The target was Protein FAM136A from Eimeriidae.

Target sequence: MASLEETAKVFQGKFESMIRDITILSLPMQKKAFQCCVSCFDSHKGEPENIAECIGQCHEPSQAFNRVLQREVEGLQTTIESCQKICFNRIAPKLESASSQREKTALEEEKDACFVQCFNNGIPVIAEISGRLRRRVAN

Starting nanobody, numbered sequentially along the chain: QVQLVESGGGLVQPGGSLRLSCAASRSSIRTQDVGWYRQAPGKERESVASHGIFGSIDYADSVKGRFTISRDNAKNTVYLQMNSLKPEDTAVYYCTTKELLGPYPSWGQGTQVTVSS

Folding the sequences together gives this model.
Amino acid sequence: MASLEETAKVFQGKFESMIRDITILSLPMQKKAFQCCVSCFDSHKGEPENIAECIGQCHEPSQAFNRVLQREVEGLQTTIESCQKICFNRIAPKLESASSQREKTALEEEKDACFVQCFNNGIPVIAEISGRLRRRVAN
Amino acid sequence: QVQLVESGGGLVQPGGSLRLSCAASRSSIRTQDVGWYRQAPGKERESVASHGIFGSIDYADSVKGRFTISRDNAKNTVYLQMNSLKPEDTAVYYCTTKELLGPYPSWGQGTQVTVSS
């Protein structure tokens, strides 16, 4: 059985890998935004306020994608946190009433195993998030 | 862009404690990796502690057991509790955050910590 520390690192690694892939897929959107910005200078030559407004609009698609990404990641954080809260609520009272070191050690191991399951169950959710984000950035 | 302001630095005797705070504004840090770096005179900036968005925490070997990083997402604030301070901990301490898609970390202005008799 992998330790809680090892499991959390695997989860973090899979999450970071997903973010790297999404970042790469988002590069054409970012390029288009900068091309749009360059065009603002041509369309509004000599008009600094209009150039600034135009540039702001060029970045709207990237900002919209970023908001979707933030929402997805916050949902994943909530999923893990809620699972861990359930683990804590079941085990913490037993730890408070434990009378021996052996009993305390067993309960800590049980808590860790519960948290490990939270992360393991979260890994497929990363894949689901990735799928949604890939579809969003492709459009 | 997130804006970071550190506070809580100062002069303290060896063995003492300080708690650094880093107030973030303009963006939430909930989905940002956060950390603390430090830079002593004439040395390169080094990582002290980091706190991932799913709760992973790493410390430099030189501070393990003495320093504790934490975050309060509701207050949009990062903390570094520094105990058992040594003269070697004297440095400017910088709060950092990194956005999910951003290529660059954000940095605060730094806060001076001086550990001296």

Nothing here was measured: the structures and the effects on binding are all computational predictions.

Once L was changed to Y at position 100, in the binder's CDR3, predicted affinity fell. The leucine had rested against the target's F15, I19, L69 and V73. Tyrosine kept F15 and I19 and hydrogen-bonded to the target's Q12, but gave up L69 and V73. Elsewhere, the binder's D33 gained a hydrogen bond to Q12, and its S56 met the target's A8. These additions apparently did not repay the loss of a branched side chain fitted among hydrophobic neighbours, and L100 stayed.

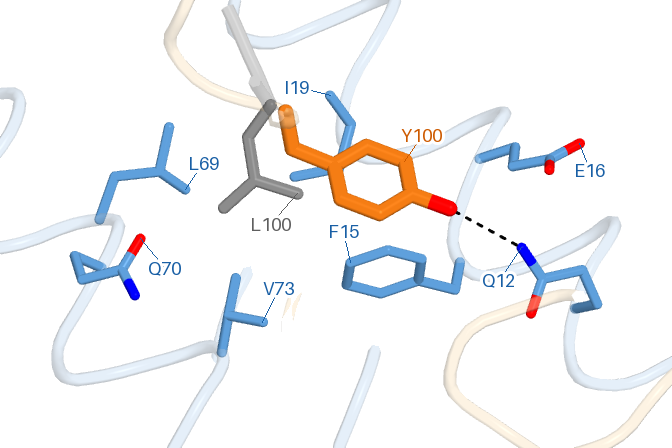
L to Y at position 100, with the old side chain in gray, the new one in orange and target residues, including Q12, F15, I19, L69 and V73, in blue. Each close-up shows one of several predicted models, with close polar atoms joined by dashes; the text goes by what most predictions agree on, which may be fewer bonds.

The variant with T to Q at position 31, in CDR1, behaved in the model as an improved binder. Threonine had hydrogen-bonded to the target's Q70 and lain against V73 and E74. The longer glutamine bonded to the backbone of Q70 and kept the contact with V73. Next door, the binder's R30 traded hydrogen bonds to the target's Q77 and T78 for a salt bridge with E74, while the binder's L100 drew away from the target's L69. The backbone bond and the new charge pair plausibly outweighed the losses. This variant became the working design.

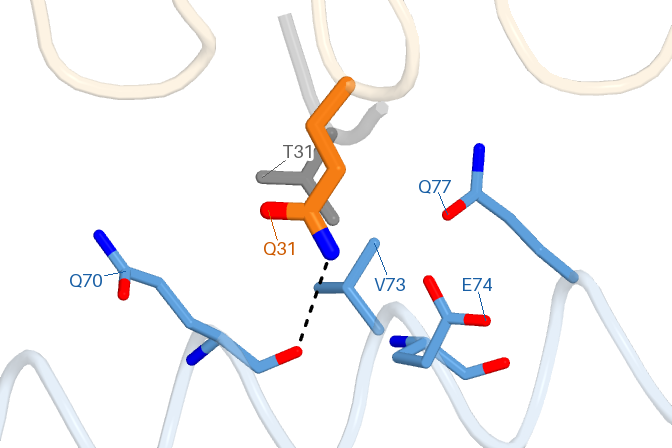
T to Q at position 31, beside target residues Q70, V73, E74 and Q77.

Following D to W at position 58, in CDR2, predicted affinity was maintained. The aspartate had formed a salt bridge with the target's K9 but also sat near the like charge of E5. Tryptophan made no lasting contact with the target. Removing an attraction and a repulsion together may have left little net effect, and the change was not kept.

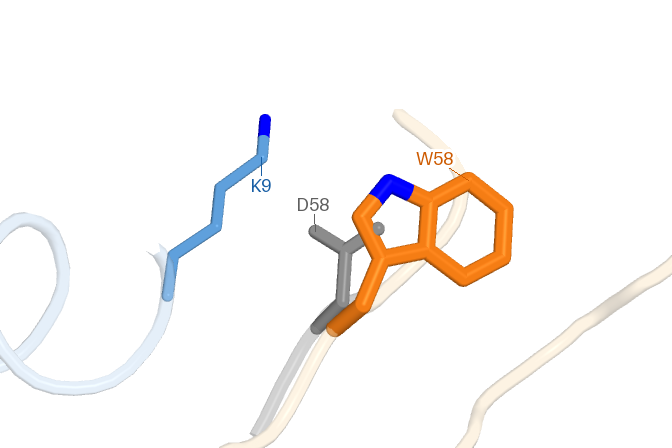
D to W at position 58, with the target's K9.

For D to E at position 33, in CDR1, the prediction was that there was probably no real difference in affinity. Both acids lay near the target's E16, so the longer side chain left the same pairing of negative charges in place. The working design retained D33.

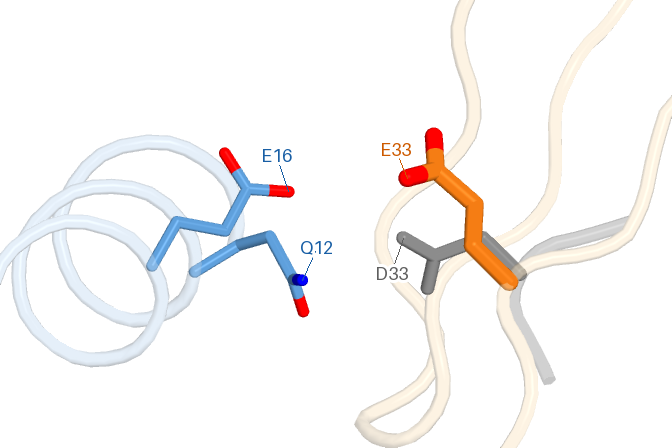
D to E at position 33, near target residues Q12 and E16.

Changing Q to N at position 31 seemed to hurt predicted binding. Asparagine carries the same amide on a chain shorter by one carbon. It still hydrogen-bonded to the target's Q70, but the bond to that residue's backbone and the packing against V73 were gone, as was the salt bridge from the binder's R30 to the target's E74. The amide's reach appeared to matter, and Q31 stayed.

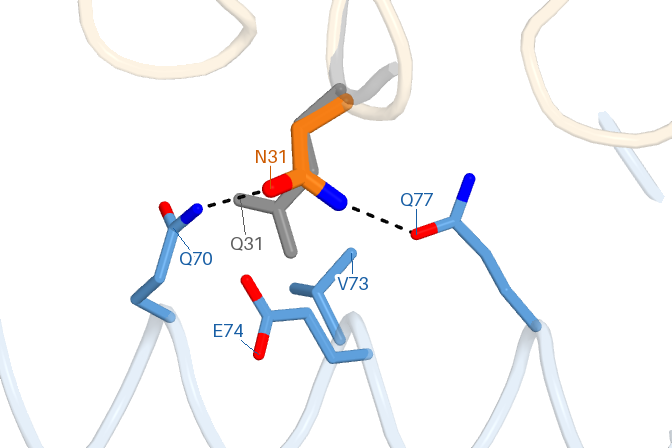
Q to N at position 31, beside target residues Q70, V73, E74 and Q77.

With F to L at position 54 and S to H at position 56, both in CDR2, predicted affinity dropped sharply. The binder's F54 had nestled among the target's F11, F15, L76 and Q77, and leucine touched the same residues. Histidine lay against the target's Q12, where serine had touched A8, and the binder's D58 lost its salt bridge to the target's K9. A smaller, non-aromatic side chain may have filled the site less well, but the two effects could not be separated. Neither change was kept.

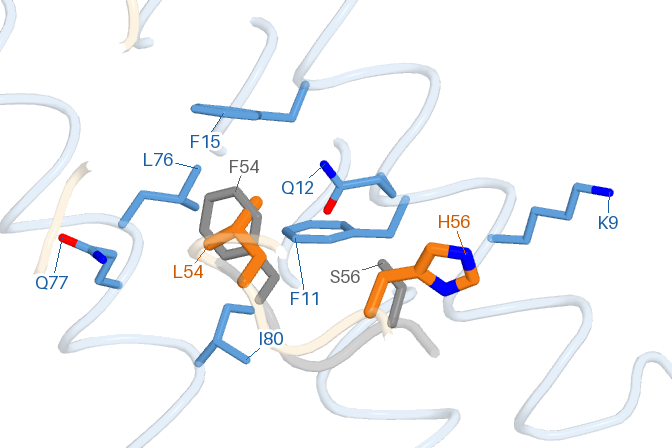
F to L at position 54 and S to H at position 56, with target residues including K9, F11, Q12, F15, L76 and Q77.

The variant with G to L at position 52, in CDR2, was modelled as a binder equivalent to the working design. Glycine had only grazed the target's Q12, whereas leucine packed against it. At the same time, the binder's I53 lost its backbone hydrogen bond to the target's Q77. The added surface and the lost bond may have cancelled, and G52 remained.

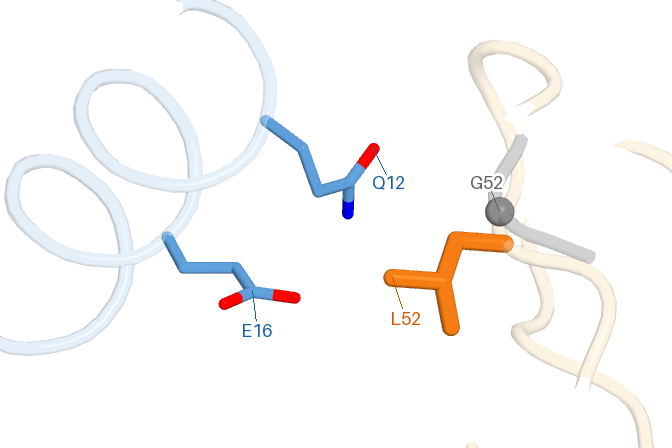
G to L at position 52, near target residues Q12 and E16.

Predicted affinity decreased steeply after F to S at position 54. The model could no longer place the binder on the target with confidence, so there were no new contacts to interpret. Serine is small and polar, and presumably could not replace the ring's packing against the target's F11, F15 and L76. The change was discarded.

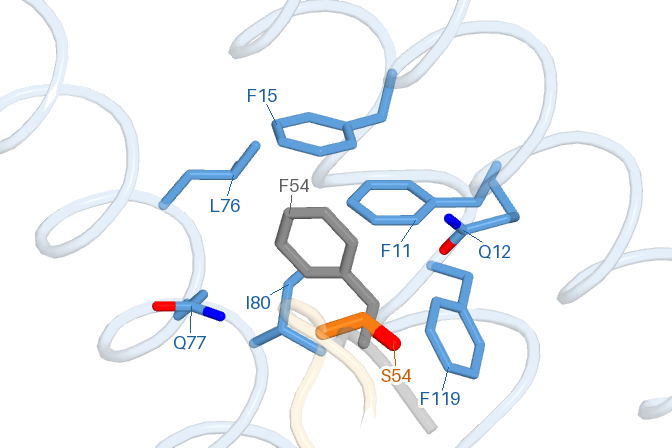
F to S at position 54, with target residues including F11, F15, L76 and Q77.

For F to Y at position 54, the calculation pointed to a large loss in affinity. Again no reliable bound arrangement emerged, although tyrosine differs from phenylalanine only by a hydroxyl. Burying that group among the target's F11, F15 and L76 would likely cost both space and hydrogen bonds to water. F54 stayed.

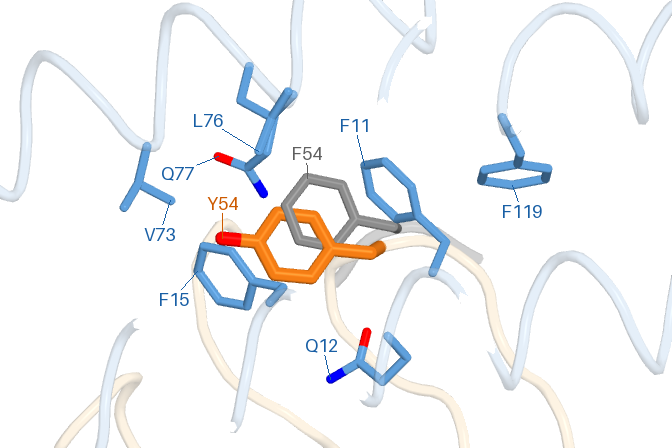
F to Y at position 54, laid onto the earlier design's pose, with target residues including F11, F15, L76 and Q77.

Combining Q to N at position 31 with G to K at position 52 appeared to weaken computed binding. The asparagine only brushed the target's Q70, V73 and Q77. The lysine lay along the target's Q12 and formed a salt bridge with E16. In the binder's CDR2, F54 gained a backbone hydrogen bond to the target's Q12, while I53 lost its own to Q77. Since N31 alone had already lowered predicted affinity, the result did not show that lysine was harmful, only that it failed to rescue the pair. Both changes were dropped.

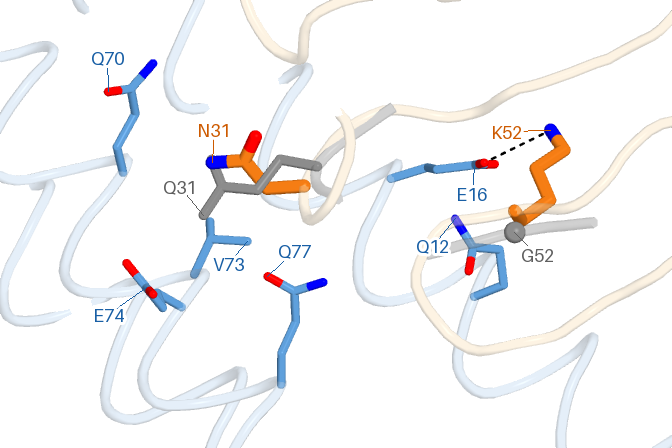
Q to N at position 31 and G to K at position 52, with target residues including Q12, E16, Q70, V73 and Q77.

Once S was changed to I at position 56, predicted affinity rose. Serine had touched only the target's A8. Isoleucine kept that contact and extended to Q12 and F119. Its branched hydrocarbon probably covered nonpolar surface that serine had left exposed, broadening the patch of contact near the binder's F54. The working design now carried Q31 and I56.

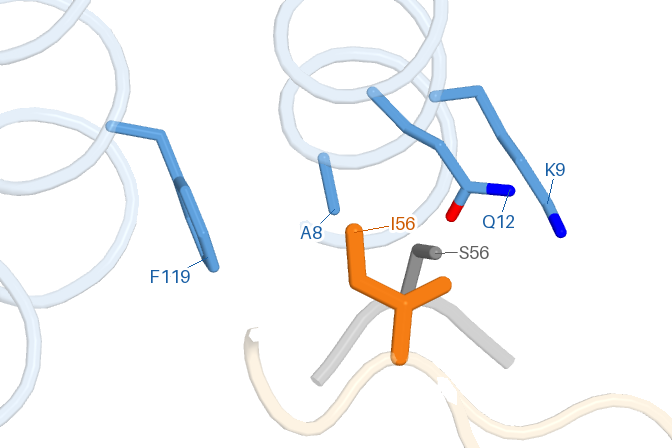
S to I at position 56, with target residues A8, K9, Q12 and F119.

The variant with F to D at position 54 and L to K at position 100 behaved in the model as a severely compromised binder, with no dependable position on the target. Both original side chains had leaned on the target's F15, and L100 also on V73. Charged groups are costly to strip of water and bury against such residues. Either change could have been enough, and neither was kept.

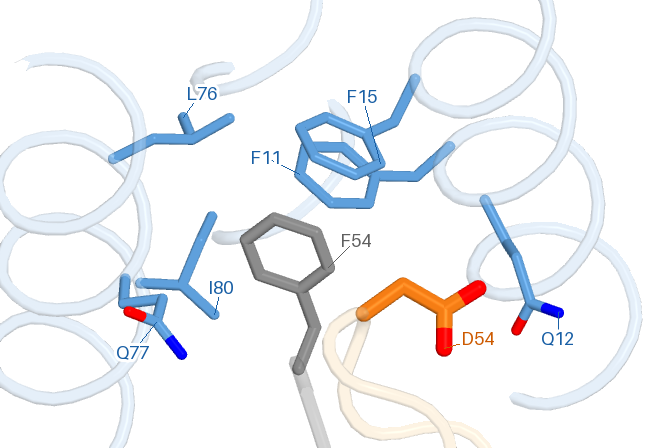
F to D at position 54, laid onto the earlier design's pose, with target residues including F11, F15, L76 and Q77.

When F to Y at position 54 was tried with I56 present, predicted affinity decreased greatly relative to the working design. This time the complex could be modelled. Tyrosine contacted the target's F11, F15, L76 and Q77, as phenylalanine had, and also I80. The binder's Q31 lost a hydrogen bond that it made to the target's Q77 in the working design. These contacts hardly explained so large a drop, though a poorly accommodated hydroxyl would fit both tyrosine results. F54 was again retained.

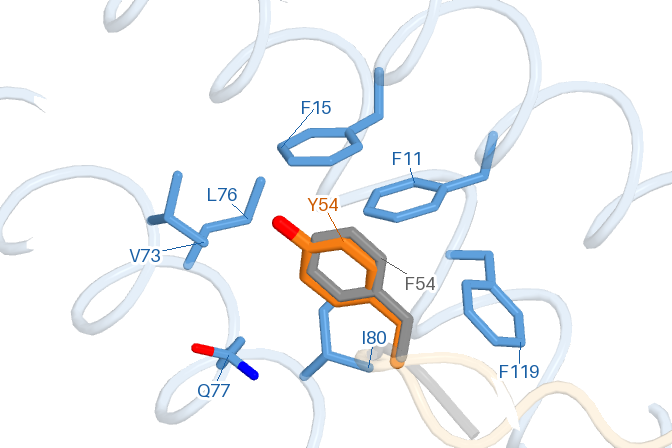
F to Y at position 54, among target residues including F11, F15, L76, Q77 and I80.

For L to Q at position 101 together with G to E at position 102, both in CDR3, the prediction was a probable gain in affinity. Leucine had packed against the target's T23 and L69. Glutamine kept the L69 contact and hydrogen-bonded to T23, a good match for a site that is partly polar and partly hydrophobic. The binder's L100 also regained contact with the target's I19. Neither glycine nor glutamate at position 102 touched the target consistently, but an indirect effect on the loop was possible, so the credit belonged to the pair. Both entered the working design.

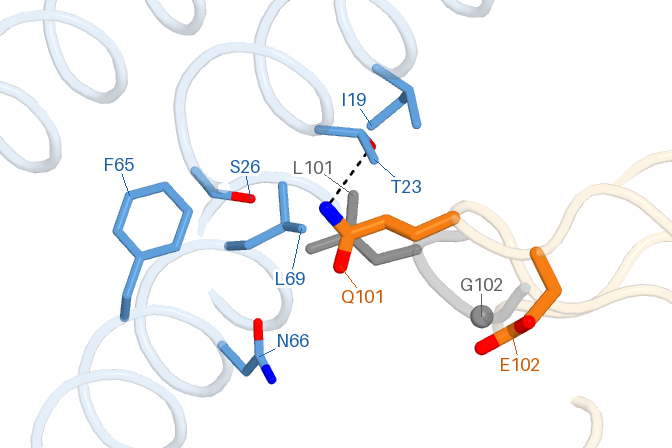
L to Q at position 101 and G to E at position 102, with target residues including I19, T23 and L69.

Pairing I to F at position 53, in CDR2, with Q to R at position 101 seemed to hurt predicted binding badly. Phenylalanine preserved the isoleucine's packing on the target's F15 and Q77 and its backbone bond to Q77, and added V73. Arginine kept the glutamine's contacts with the target's T23 and L69 and added a hydrogen bond to S26. However, the binder's Q31 lost its packing against the target's Q70 and its hydrogen bond to Q77. The bulkier residues may have gained contacts by unsettling CDR1, though neither was tested alone. The pair was set aside.

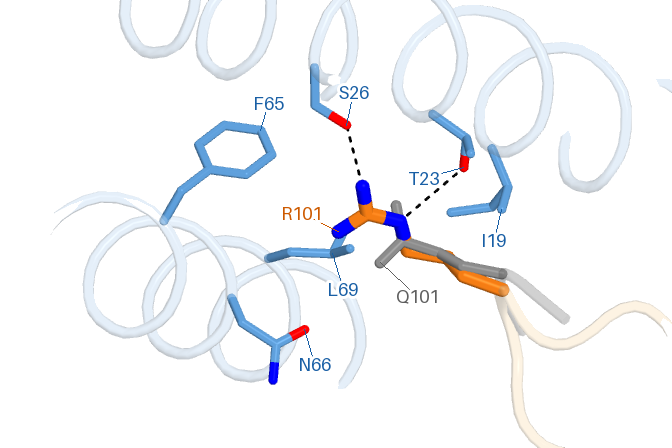
Q to R at position 101, with target residues including T23, S26 and L69.

With Q to N at position 31 and Q to S at position 101, predicted affinity was much lower. Q31 had bonded to the target's Q70 backbone and Q77 and packed against Q70 and V73, but asparagine merely skimmed that surface. Serine held neither of Q101's target partners, T23 and L69, and the binder's R30 stopped packing against the target's Q77. Both replacements were probably too short, although their shares of the loss were unknown. The glutamines stayed.

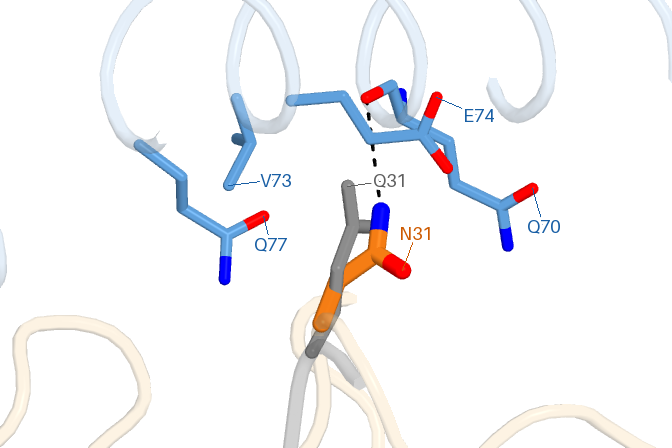
Q to N at position 31, beside target residues Q70, V73, E74 and Q77.

The variant with I to Y at position 53 was modelled as a far poorer binder. Tyrosine kept the isoleucine's contacts with the target's F15 and Q77, including the backbone bond. Yet the binder's Q31 again lost its Q70 packing and its Q77 hydrogen bond, and its L100 parted from the target's I19. The same Q31 contacts had vanished in the variant containing F53, suggesting that a ring here crowded the neighbouring loops. I53 was kept.

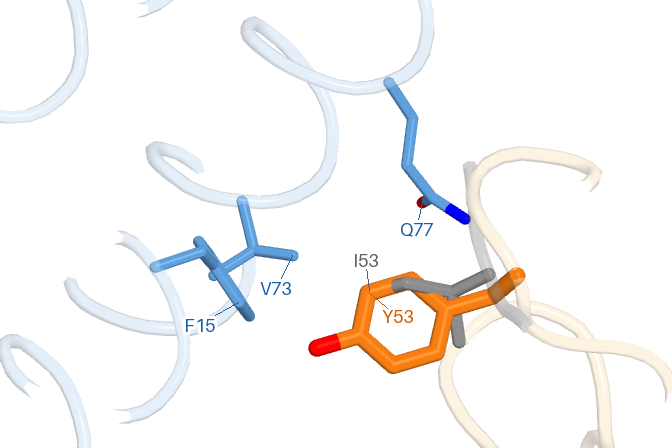
I to Y at position 53, with target residues F15, V73 and Q77.

Following F to Q at position 54, predicted affinity decreased sharply, and the binder found no convincing place on the target. In the working design, F54 contacted the target's F11, F15, L76, Q77 and I80. A flexible polar amide was presumably a poor substitute in these largely hydrophobic surroundings, and the change was rejected.

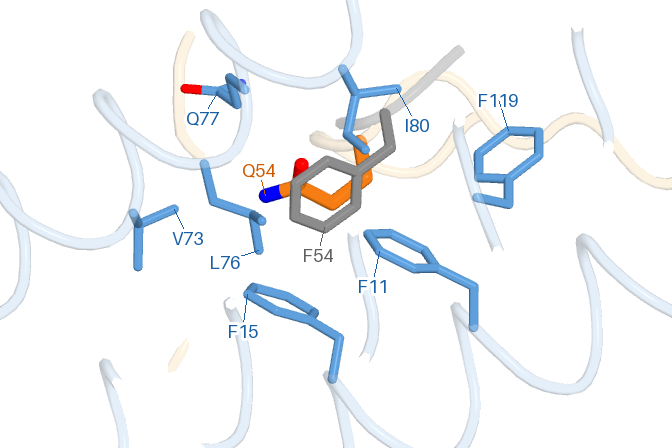
F to Q at position 54, among target residues including F11, F15, L76, Q77 and I80.

The best design overall carried T to Q at position 31, S to I at position 56, L to Q at position 101 and G to E at position 102. It was predicted to bind far better than the starting nanobody, and its interface was modelled with confidence.

Final sequence: QVQLVESGGGLVQPGGSLRLSCAASRSSIRQQDVGWYRQAPGKERESVASHGIFGIIDYADSVKGRFTISRDNAKNTVYLQMNSLKPEDTAVYYCTTKELQEPYPSWGQGTQVTVSS

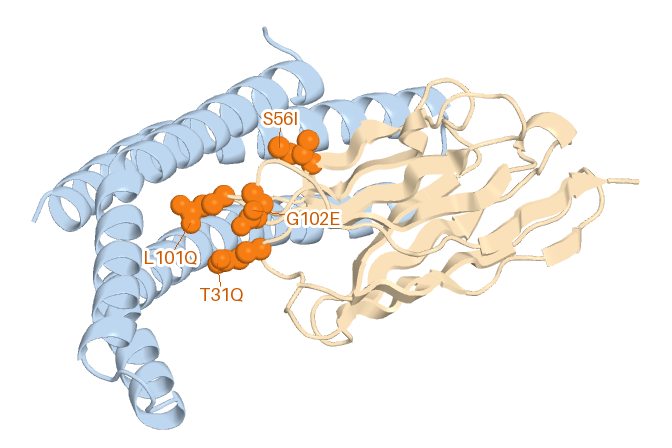
The whole final complex, with the target in pale blue, the binder in pale orange and the side chains that differ from the start as orange spheres.

On this helical face of FAM136A, the predictions favored a hydrophobic centre with polar contacts around it. At the centre was phenylalanine at binder position 54, set among the target's F11, F15, L76, Q77 and I80; every variant that replaced it fared far worse. Branched aliphatic side chains were favored nearby: I53 against the target's F15 and Q77, I56 against A8, Q12 and F119, and L100 against F15, I19 and V73.

At the rim, the predictions favored polar side chains with enough reach. The binder's Q31 bonded to the target's Q70 backbone and Q77, and its Q101, introduced together with E102, bonded to T23 while touching L69. The binder's R30, never varied, paired with the target's E74 and E81. The single changes tried at binder positions 33, 52 and 58 made little difference. The modelled results argued against polar or charged groups at position 54, even a tyrosine hydroxyl, against aromatic rings at 53 or tyrosine at 100, and against shortening Q31. Added contacts were a poor guide when they came at the expense of those already made by neighbouring loops.